Designing a nanobody against a Paracoccus DUF3168 protein

The target was a DUF3168 domain-containing protein from Paracoccus, possibly one domain of the full protein. Its binding site spanned a helix near the N-terminus, the loop that follows, and a short stretch further along the chain. The binder was a 116-residue nanobody (VHH). All structures and outcomes here were computed, and none came from an experiment.

Target sequence: MAHYRSTFRAAVRGALSADPHFLGVDVLKIWPGSIDDTALPVIGVLTPQEPSQRDSQTSVTRLTLLQVALRRKGGEGIEDQLDEDSHRIEAQVLTALRSPEVAVTLEDTSIVSHSQSRAYVGTLVMSFRVQTWQPEPTLS

Starting nanobody: EVQLVESGGGQVETGGSLRLSCQASGSLDSIKVVAWFRQRPGKEREFVATISLDFDYLTYGSSVKGRFTISRDNAKSTVYLQMNSLKPEDTAVYYCYAKVKKVESWGQGTQVTVSS

This is the structural model for those sequences.
Amino acid sequence: MAHYRSTFRAAVRGALSADPHFLGVDVLKIWPGSIDDTALPVIGVLTPQEPSQRDSQTSVTRLTLLQVALRRKGGEGIEDQLDEDSHRIEAQVLTALRSPEVAVTLEDTSIVSHSQSRAYVGTLVMSFRVQTWQPEPTLS
Amino acid sequence: EVQLVESGGGQVETGGSLRLSCQASGSLDSIKVVAWFRQRPGKEREFVATISLDFDYLTYGSSVKGRFTISRDNAKSTVYLQMNSLKPEDTAVYYCYAKVKKVESWGQGTQVTVSS
Repeated sequence: MAHYRSTFRAAVRGALSADPHFLGVDVLKIWPGSIDDTALPVIGVLTPQEPSQRDSQTSVTRLTLLQVALRRKGGEGIEDQLDEDSHRIEAQVLTALRSPEVAVTLEDTSIVSHSQSRAYVGTLVMSFRVQTWQPEPTLS
Repeated sequence: EVQLVESGGGQVETGGSLRLSCQASGSLDSIKVVAWFRQRPGKEREFVATISLDFDYLTYGSSVKGRFTISRDNAKSTVYLQMNSLKPEDTAVYYCYAKVKKVESWGQGTQVTVSS
């Protein structure tokens, strides 16, 4: 049985990889420490942080941070393109993860672009809060 | 680079069924995504269905959802599009698309004609 964070990442990666808007975009299984410009455009899905609070003697509230990162090259319209990307990512993440047992909220959208080698490189990072209630693990 | 060969196109009456095949050169293990697009006469190419082989995820265009099914057979290096309850509006050239790493490949297309 897959860990619930692995399930979150898999669902989002699957939804993004099958979205016709992102067919030209490489959805990575692992976000590398450096990405060559020739590998762009790329999307990564990460769960780098998870505050937790015990909510009963047998249950824990998990506040998973799920981040979707996208990098692409473009021209002067790069920011408008990243806005369109962000709209699609938000819709896909909310659709893929929300259920009666899983609450999902977009908490932050960060867009940065720089000139590099006579092209613009844009980075979009969207941060989602995925709240669930999990049984406290046991060694049975 | 992957080569794609579509087959299974033809003529069928309204309400009928066809199964399109997209056979890839080599193993499906290296292919990340396979999709079907179609181009109706005088129209732009439009999205039909996607299978993400990396993540086992399926998406359908709204006009075909519920009638078409995309699937795969790894042993035959083939992706299928099962088309049921066909309508004259489904008449088009159907193209297979695949992505290996960052390289995109298209088939030559197969004609589907749905008669009244």

Residues are numbered sequentially along each chain, not by an antibody scheme. At each step, a script mutated the best nanobody so far, the incumbent, and the variant was compared with it.

Step 1. Tyr57Ala removed a CDR2 ring that lay against the target's Gly14 and Ala15. The variant ranked better and became the incumbent. Ala57 kept the contact with Gly14 alone, suggesting that a small side chain fitted this face of the helix more comfortably than a bulky one.

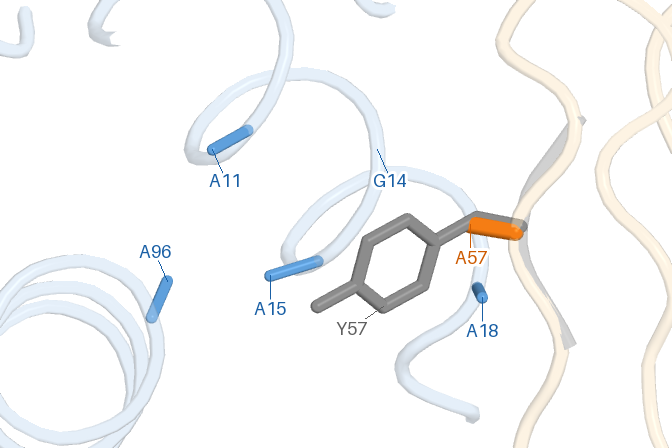
Tyr57Ala beside the target's Gly14, Ala15 and Ala18, with the old side chain gray, the new one orange and target residues blue. In every panel, a dashed line is a polar contact in that particular model; the description keeps to bonds found in a majority of the models.

Step 2. Tyr97Arg and Lys99Ile were made together in CDR3. Tyr97 had rested on the target's Leu23, and Lys99 had hydrogen-bonded to the backbone of its Leu23 and Val25. Predicted binding was much weaker, and the incumbent stayed. Arg97 only grazed Leu23, Ile99 touched it without hydrogen bonding, and the nanobody's Lys102 lost its bond to the target's Leu40 backbone. Lost packing, lost hydrogen bonds or both could have been responsible.

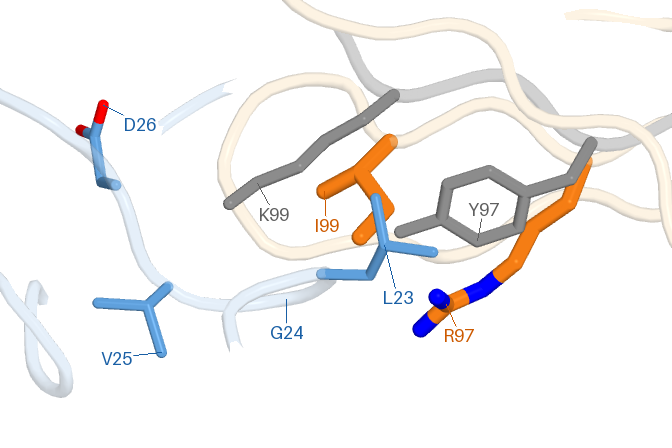
Tyr97Arg and Lys99Ile with target residues Leu23 to Asp26.

Step 3. Ser52Ala deleted a CDR2 hydroxyl. The serine had hydrogen-bonded to the target's Ser17 and sat against Ser17 and Ala18. The modelled interaction got weaker, so Ser52 was retained. Alanine still touched both residues but could not form the hydrogen bond, which was probably what it cost.

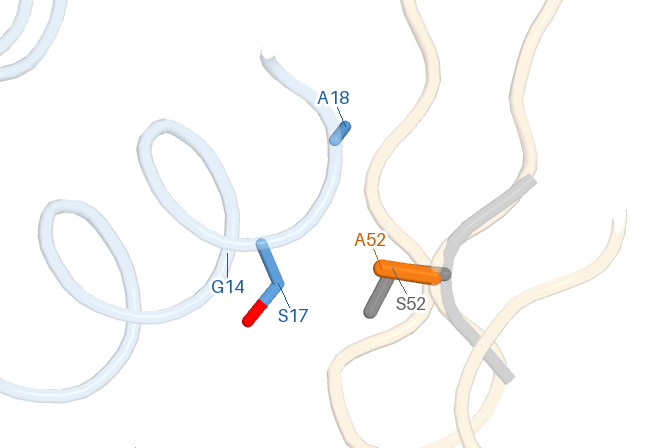
Ser52Ala near the target's Gly14, Ser17 and Ala18.

Step 4. Tyr97Phe took the hydroxyl off the CDR3 ring that lay on the target's Leu23. It was predicted to be harmless but brought no gain, and was not adopted. Phe97 met Leu23 as tyrosine had, so the hydroxyl seemed dispensable.

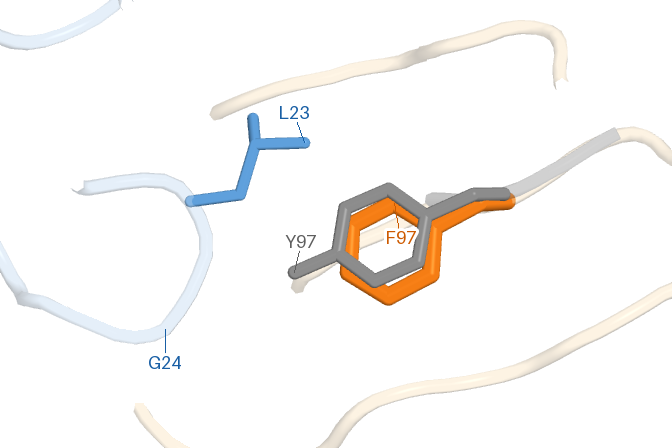
Tyr97Phe next to the target's Leu23 and Gly24.

Step 5. Lys102Ser and Glu104Ile changed two charged CDR3 residues. Lys102 had touched the target's Ala39 and hydrogen-bonded to the backbone of Thr38, Ala39 and Leu40, while Glu104 had just brushed the target's Gly24. The variant ranked about level with the incumbent, which stayed. Neither new residue held a steady contact with the target. The lysine's bonds apparently added little, perhaps because water competes well at the edge of an interface.

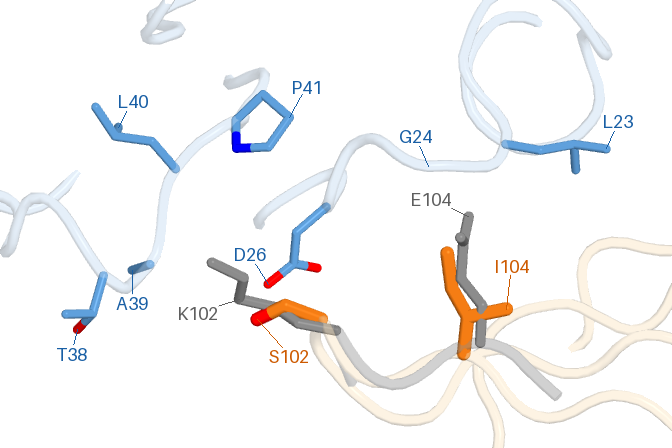
Lys102Ser and Glu104Ile with the target's Leu23, Gly24, Asp26 and Thr38 to Pro41.

Step 6. Tyr97Leu and Glu104Tyr, both in CDR3, replaced the ring on the target's Leu23 and the glutamate skimming its Gly24. The pair was inferior by the score and was dropped. Both new residues touched Leu23, but other contacts shifted. The nanobody's Val33 traded Leu23 for the target's Ser17, its Ser52 stopped packing against Ser17, and its Thr59 lost a hydrogen bond to the target's Ala18 backbone. Gains by its Lys99 and Lys101, at the target's Phe22 and Asp26 respectively, evidently did not compensate. Either mutation could have unsettled the fit.

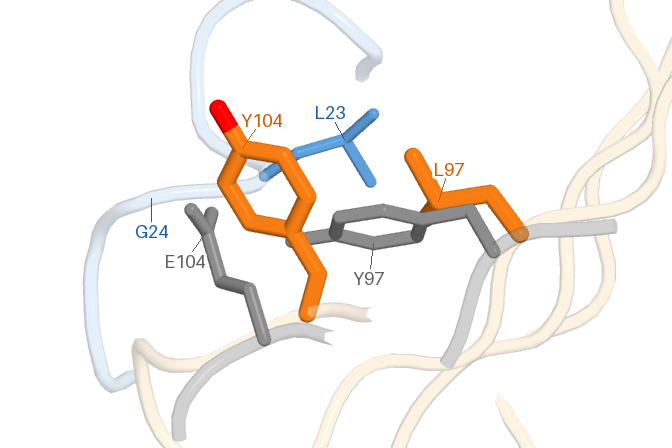
Tyr97Leu and Glu104Tyr by the target's Leu23 and Gly24.

Step 7. Ser52Asn put a larger polar group in CDR2, where serine had bonded to the target's Ser17 and touched Ala18. It was predicted to be very harmful and was rejected. The variant could not be placed reliably on the target, so its contacts were unknown. Asparagine can hydrogen-bond, but it may have been too large for the space against the helix.

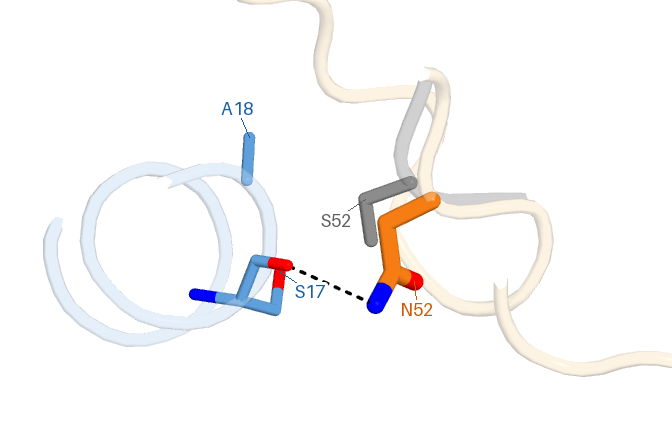
Ser52Asn with the target's Ser17 and Ala18.

Step 8. Ala57Asp introduced a negative charge where the CDR2 methyl group met the target's Gly14. The variant ranked far worse, leaving Ala57 in place. No trustworthy binding arrangement emerged. A plausible cause was the cost of stripping water from a carboxylate beside a mostly nonpolar patch.

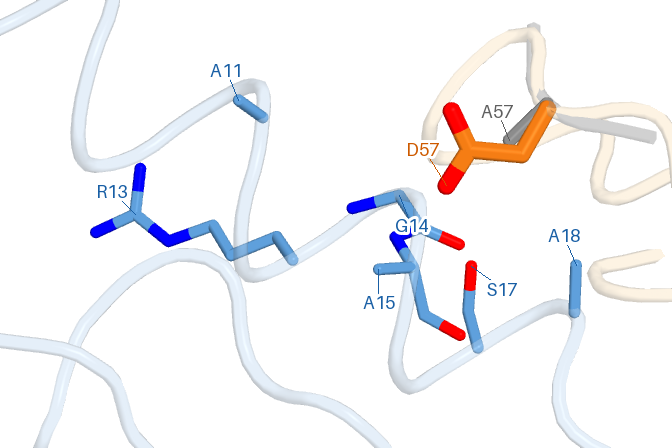
Ala57Asp, with the variant overlaid on the earlier design's pose, near the target's Gly14, Ala15 and Ala18.

Step 9. Ser52Gly in CDR2 and Tyr97Arg in CDR3 replaced the partners of the target's Ser17 and Leu23, respectively. The modelled interaction got far weaker, and neither mutation was kept. The variant's position on the target was too uncertain to yield contacts. Glycine lacks the serine hydroxyl, and arginine would bring charge to a hydrophobic contact, but their effects could not be separated.

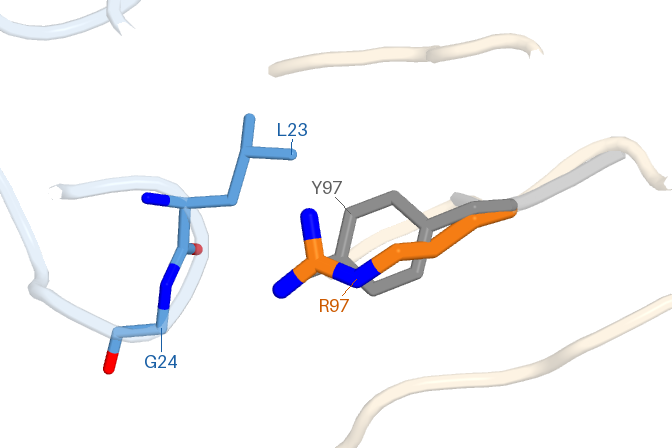
Tyr97Arg, with the variant overlaid on the earlier design's pose, beside the target's Leu23 and Gly24.

Step 10. Thr50Ile exchanged a small polar CDR2 residue, resting on the target's Ala18, for a larger nonpolar one. Predicted binding was stronger, and this variant became the incumbent. Ile50 kept Ala18 and also reached the target's Leu23, although the nanobody's Val33 lost touch with that leucine. Isoleucine probably filled the hydrophobic space between helix and loop more fully.

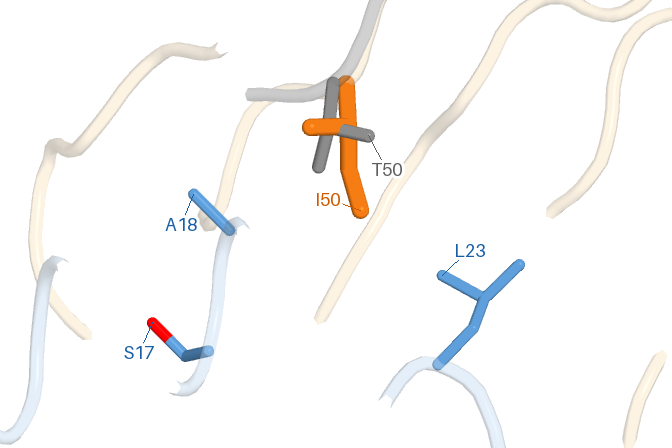
Thr50Ile with the target's Ser17, Ala18 and Leu23.

Step 11. Lys32Asn in CDR1 was paired with Lys99Arg in CDR3. Lys32 had formed a salt bridge with the target's Asp26, and Lys99 had bonded to the backbone of its Leu23 and Val25. The pair was superior by the score and was carried forward. Asn32 hardly reached Asp26, but Arg99 took over the salt bridge, kept the backbone bonds and lay against the target's Gly24. The nanobody's Val33 regained Leu23, while its Asp54 came close to the like-charged Asp26. Arginine's broad guanidinium group may have served backbone and carboxylate at once, though neither mutation was tested alone.

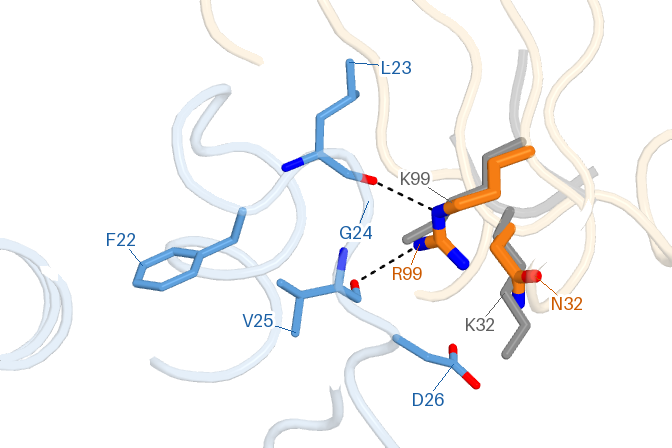
Lys32Asn and Lys99Arg along target residues Phe22 to Asp26.

Step 12. Ser52Leu in CDR2 and Arg99Gln in CDR3 replaced the serine bonded to the target's Ser17 and the arginine holding its Leu23 to Asp26 loop. The variant ranked much worse and was discarded. It had no dependable placement on the target. Leucine may have crowded the helix, and neutral glutamine could not supply a salt bridge, but the share of each was unknown.

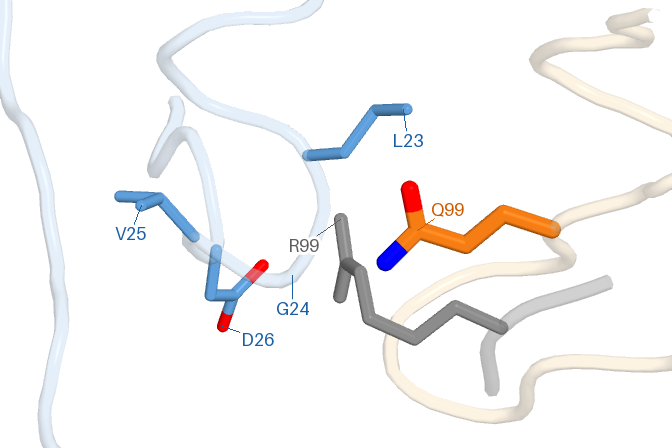
Arg99Gln beside target residues Leu23 to Asp26.

Step 13. Phe55Trp enlarged a CDR2 ring that nestled among the target's Arg13, Gly14, Ser17, Val27 and Lys29. Predicted binding was essentially unchanged, and Phe55 remained. Tryptophan lost Gly14, kept the rest and hydrogen-bonded to the Val27 backbone, while the nanobody's Lys102 gained a bond to the target's Ala39 backbone. The pocket seemed to accept either ring, with gains and losses perhaps cancelling.

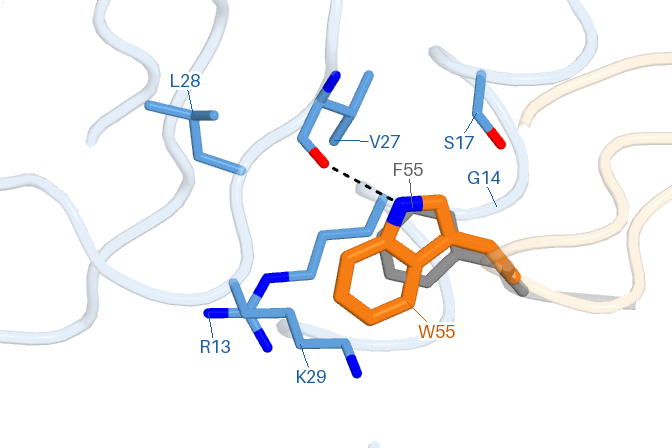
Phe55Trp among the target's Arg13, Gly14, Ser17 and Val27 to Lys29.

Step 14. Arg99Ile put a nonpolar side chain in CDR3, where arginine had bonded to the target's Leu23 and Val25 backbone, touched Gly24 and paired with Asp26. The mutation was predicted to be strongly harmful and was not kept. Ile99 merely rested on Leu23, and the nanobody's Val33 lost that leucine. Its Lys102 gained a bond to the target's Ala39, and its Asp54 no longer sat near Asp26, but losing arginine's polar contacts likely outweighed both.

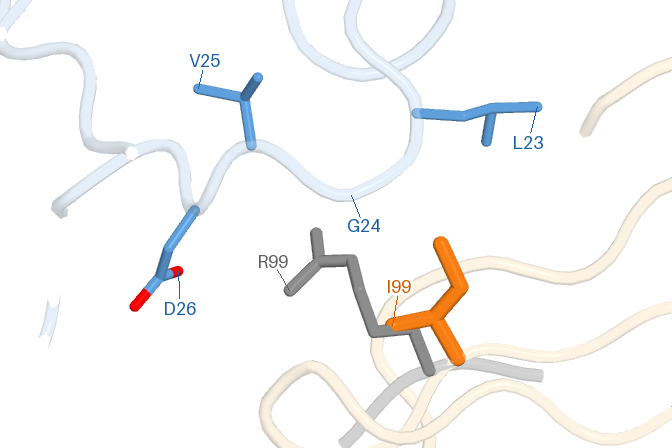
Arg99Ile with target residues Leu23 to Asp26.

Step 15. Arg99Asn placed a short, neutral amide at the same CDR3 position, in place of the arginine bonded to the target's Leu23, Val25 and Asp26. The modelled interaction got weaker, and the incumbent stood. Asn99 hydrogen-bonded only to the target's Gly24 backbone. Again the nanobody's Val33 lost Leu23 and its Asp54 was no longer near Asp26. That remaining bond may explain why the loss was smaller than with isoleucine, but asparagine lacked arginine's reach and charge.

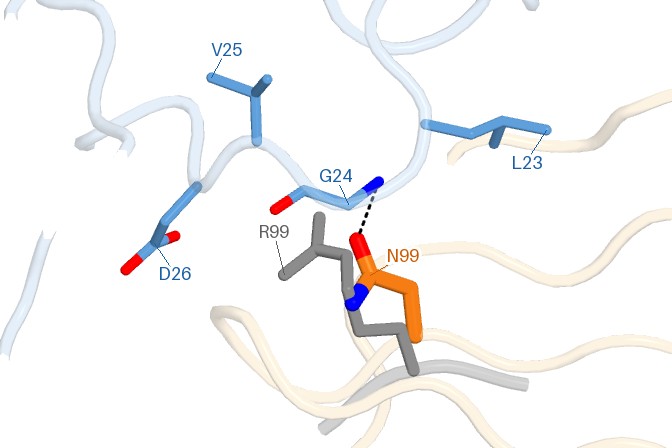
Arg99Asn with target residues Leu23 to Asp26.

The best design overall came from step 11 and carried Lys32Asn, Thr50Ile, Tyr57Ala and Lys99Arg. It ranked far better than the starting nanobody, and its interface was predicted with confidence.

Final nanobody: EVQLVESGGGQVETGGSLRLSCQASGSLDSINVVAWFRQRPGKEREFVAIISLDFDALTYGSSVKGRFTISRDNAKSTVYLQMNSLKPEDTAVYYCYARVKKVESWGQGTQVTVSS

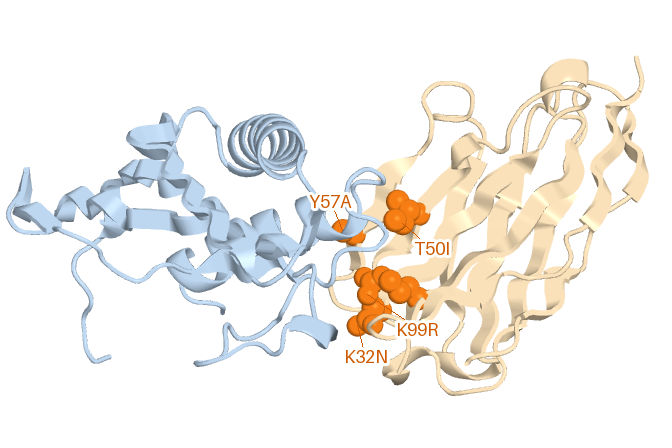
The final complex, with the target pale blue, the nanobody pale orange and side chains that differ from the start shown as orange spheres.

The predictions favored a hydrophobic surround for the target's Leu23, supplied by the nanobody's Val33, framework Phe37, Ile50 and an aromatic residue at 97, either tyrosine or phenylalanine. For the target's Leu23 to Asp26 loop, they favored a long, positive hydrogen-bond donor at nanobody position 99, with arginine there in the best design. Along the target's helix, they favored serine at 52 to bond with Ser17, a small uncharged residue at 57, and phenylalanine or tryptophan at 55. The nanobody's Phe47 on the target's Pro20, Thr59 on Ala18 and Asp54 paired with Lys29 also contributed contacts but were never varied, while positions 102 and 104 appeared to matter less. The changes to avoid, by these predictions, were replacing Ser52, placing a negative charge at 57, and putting a short or nonpolar side chain at 99. Arginine at 97 was also suspect, although it was only tried alongside other mutations.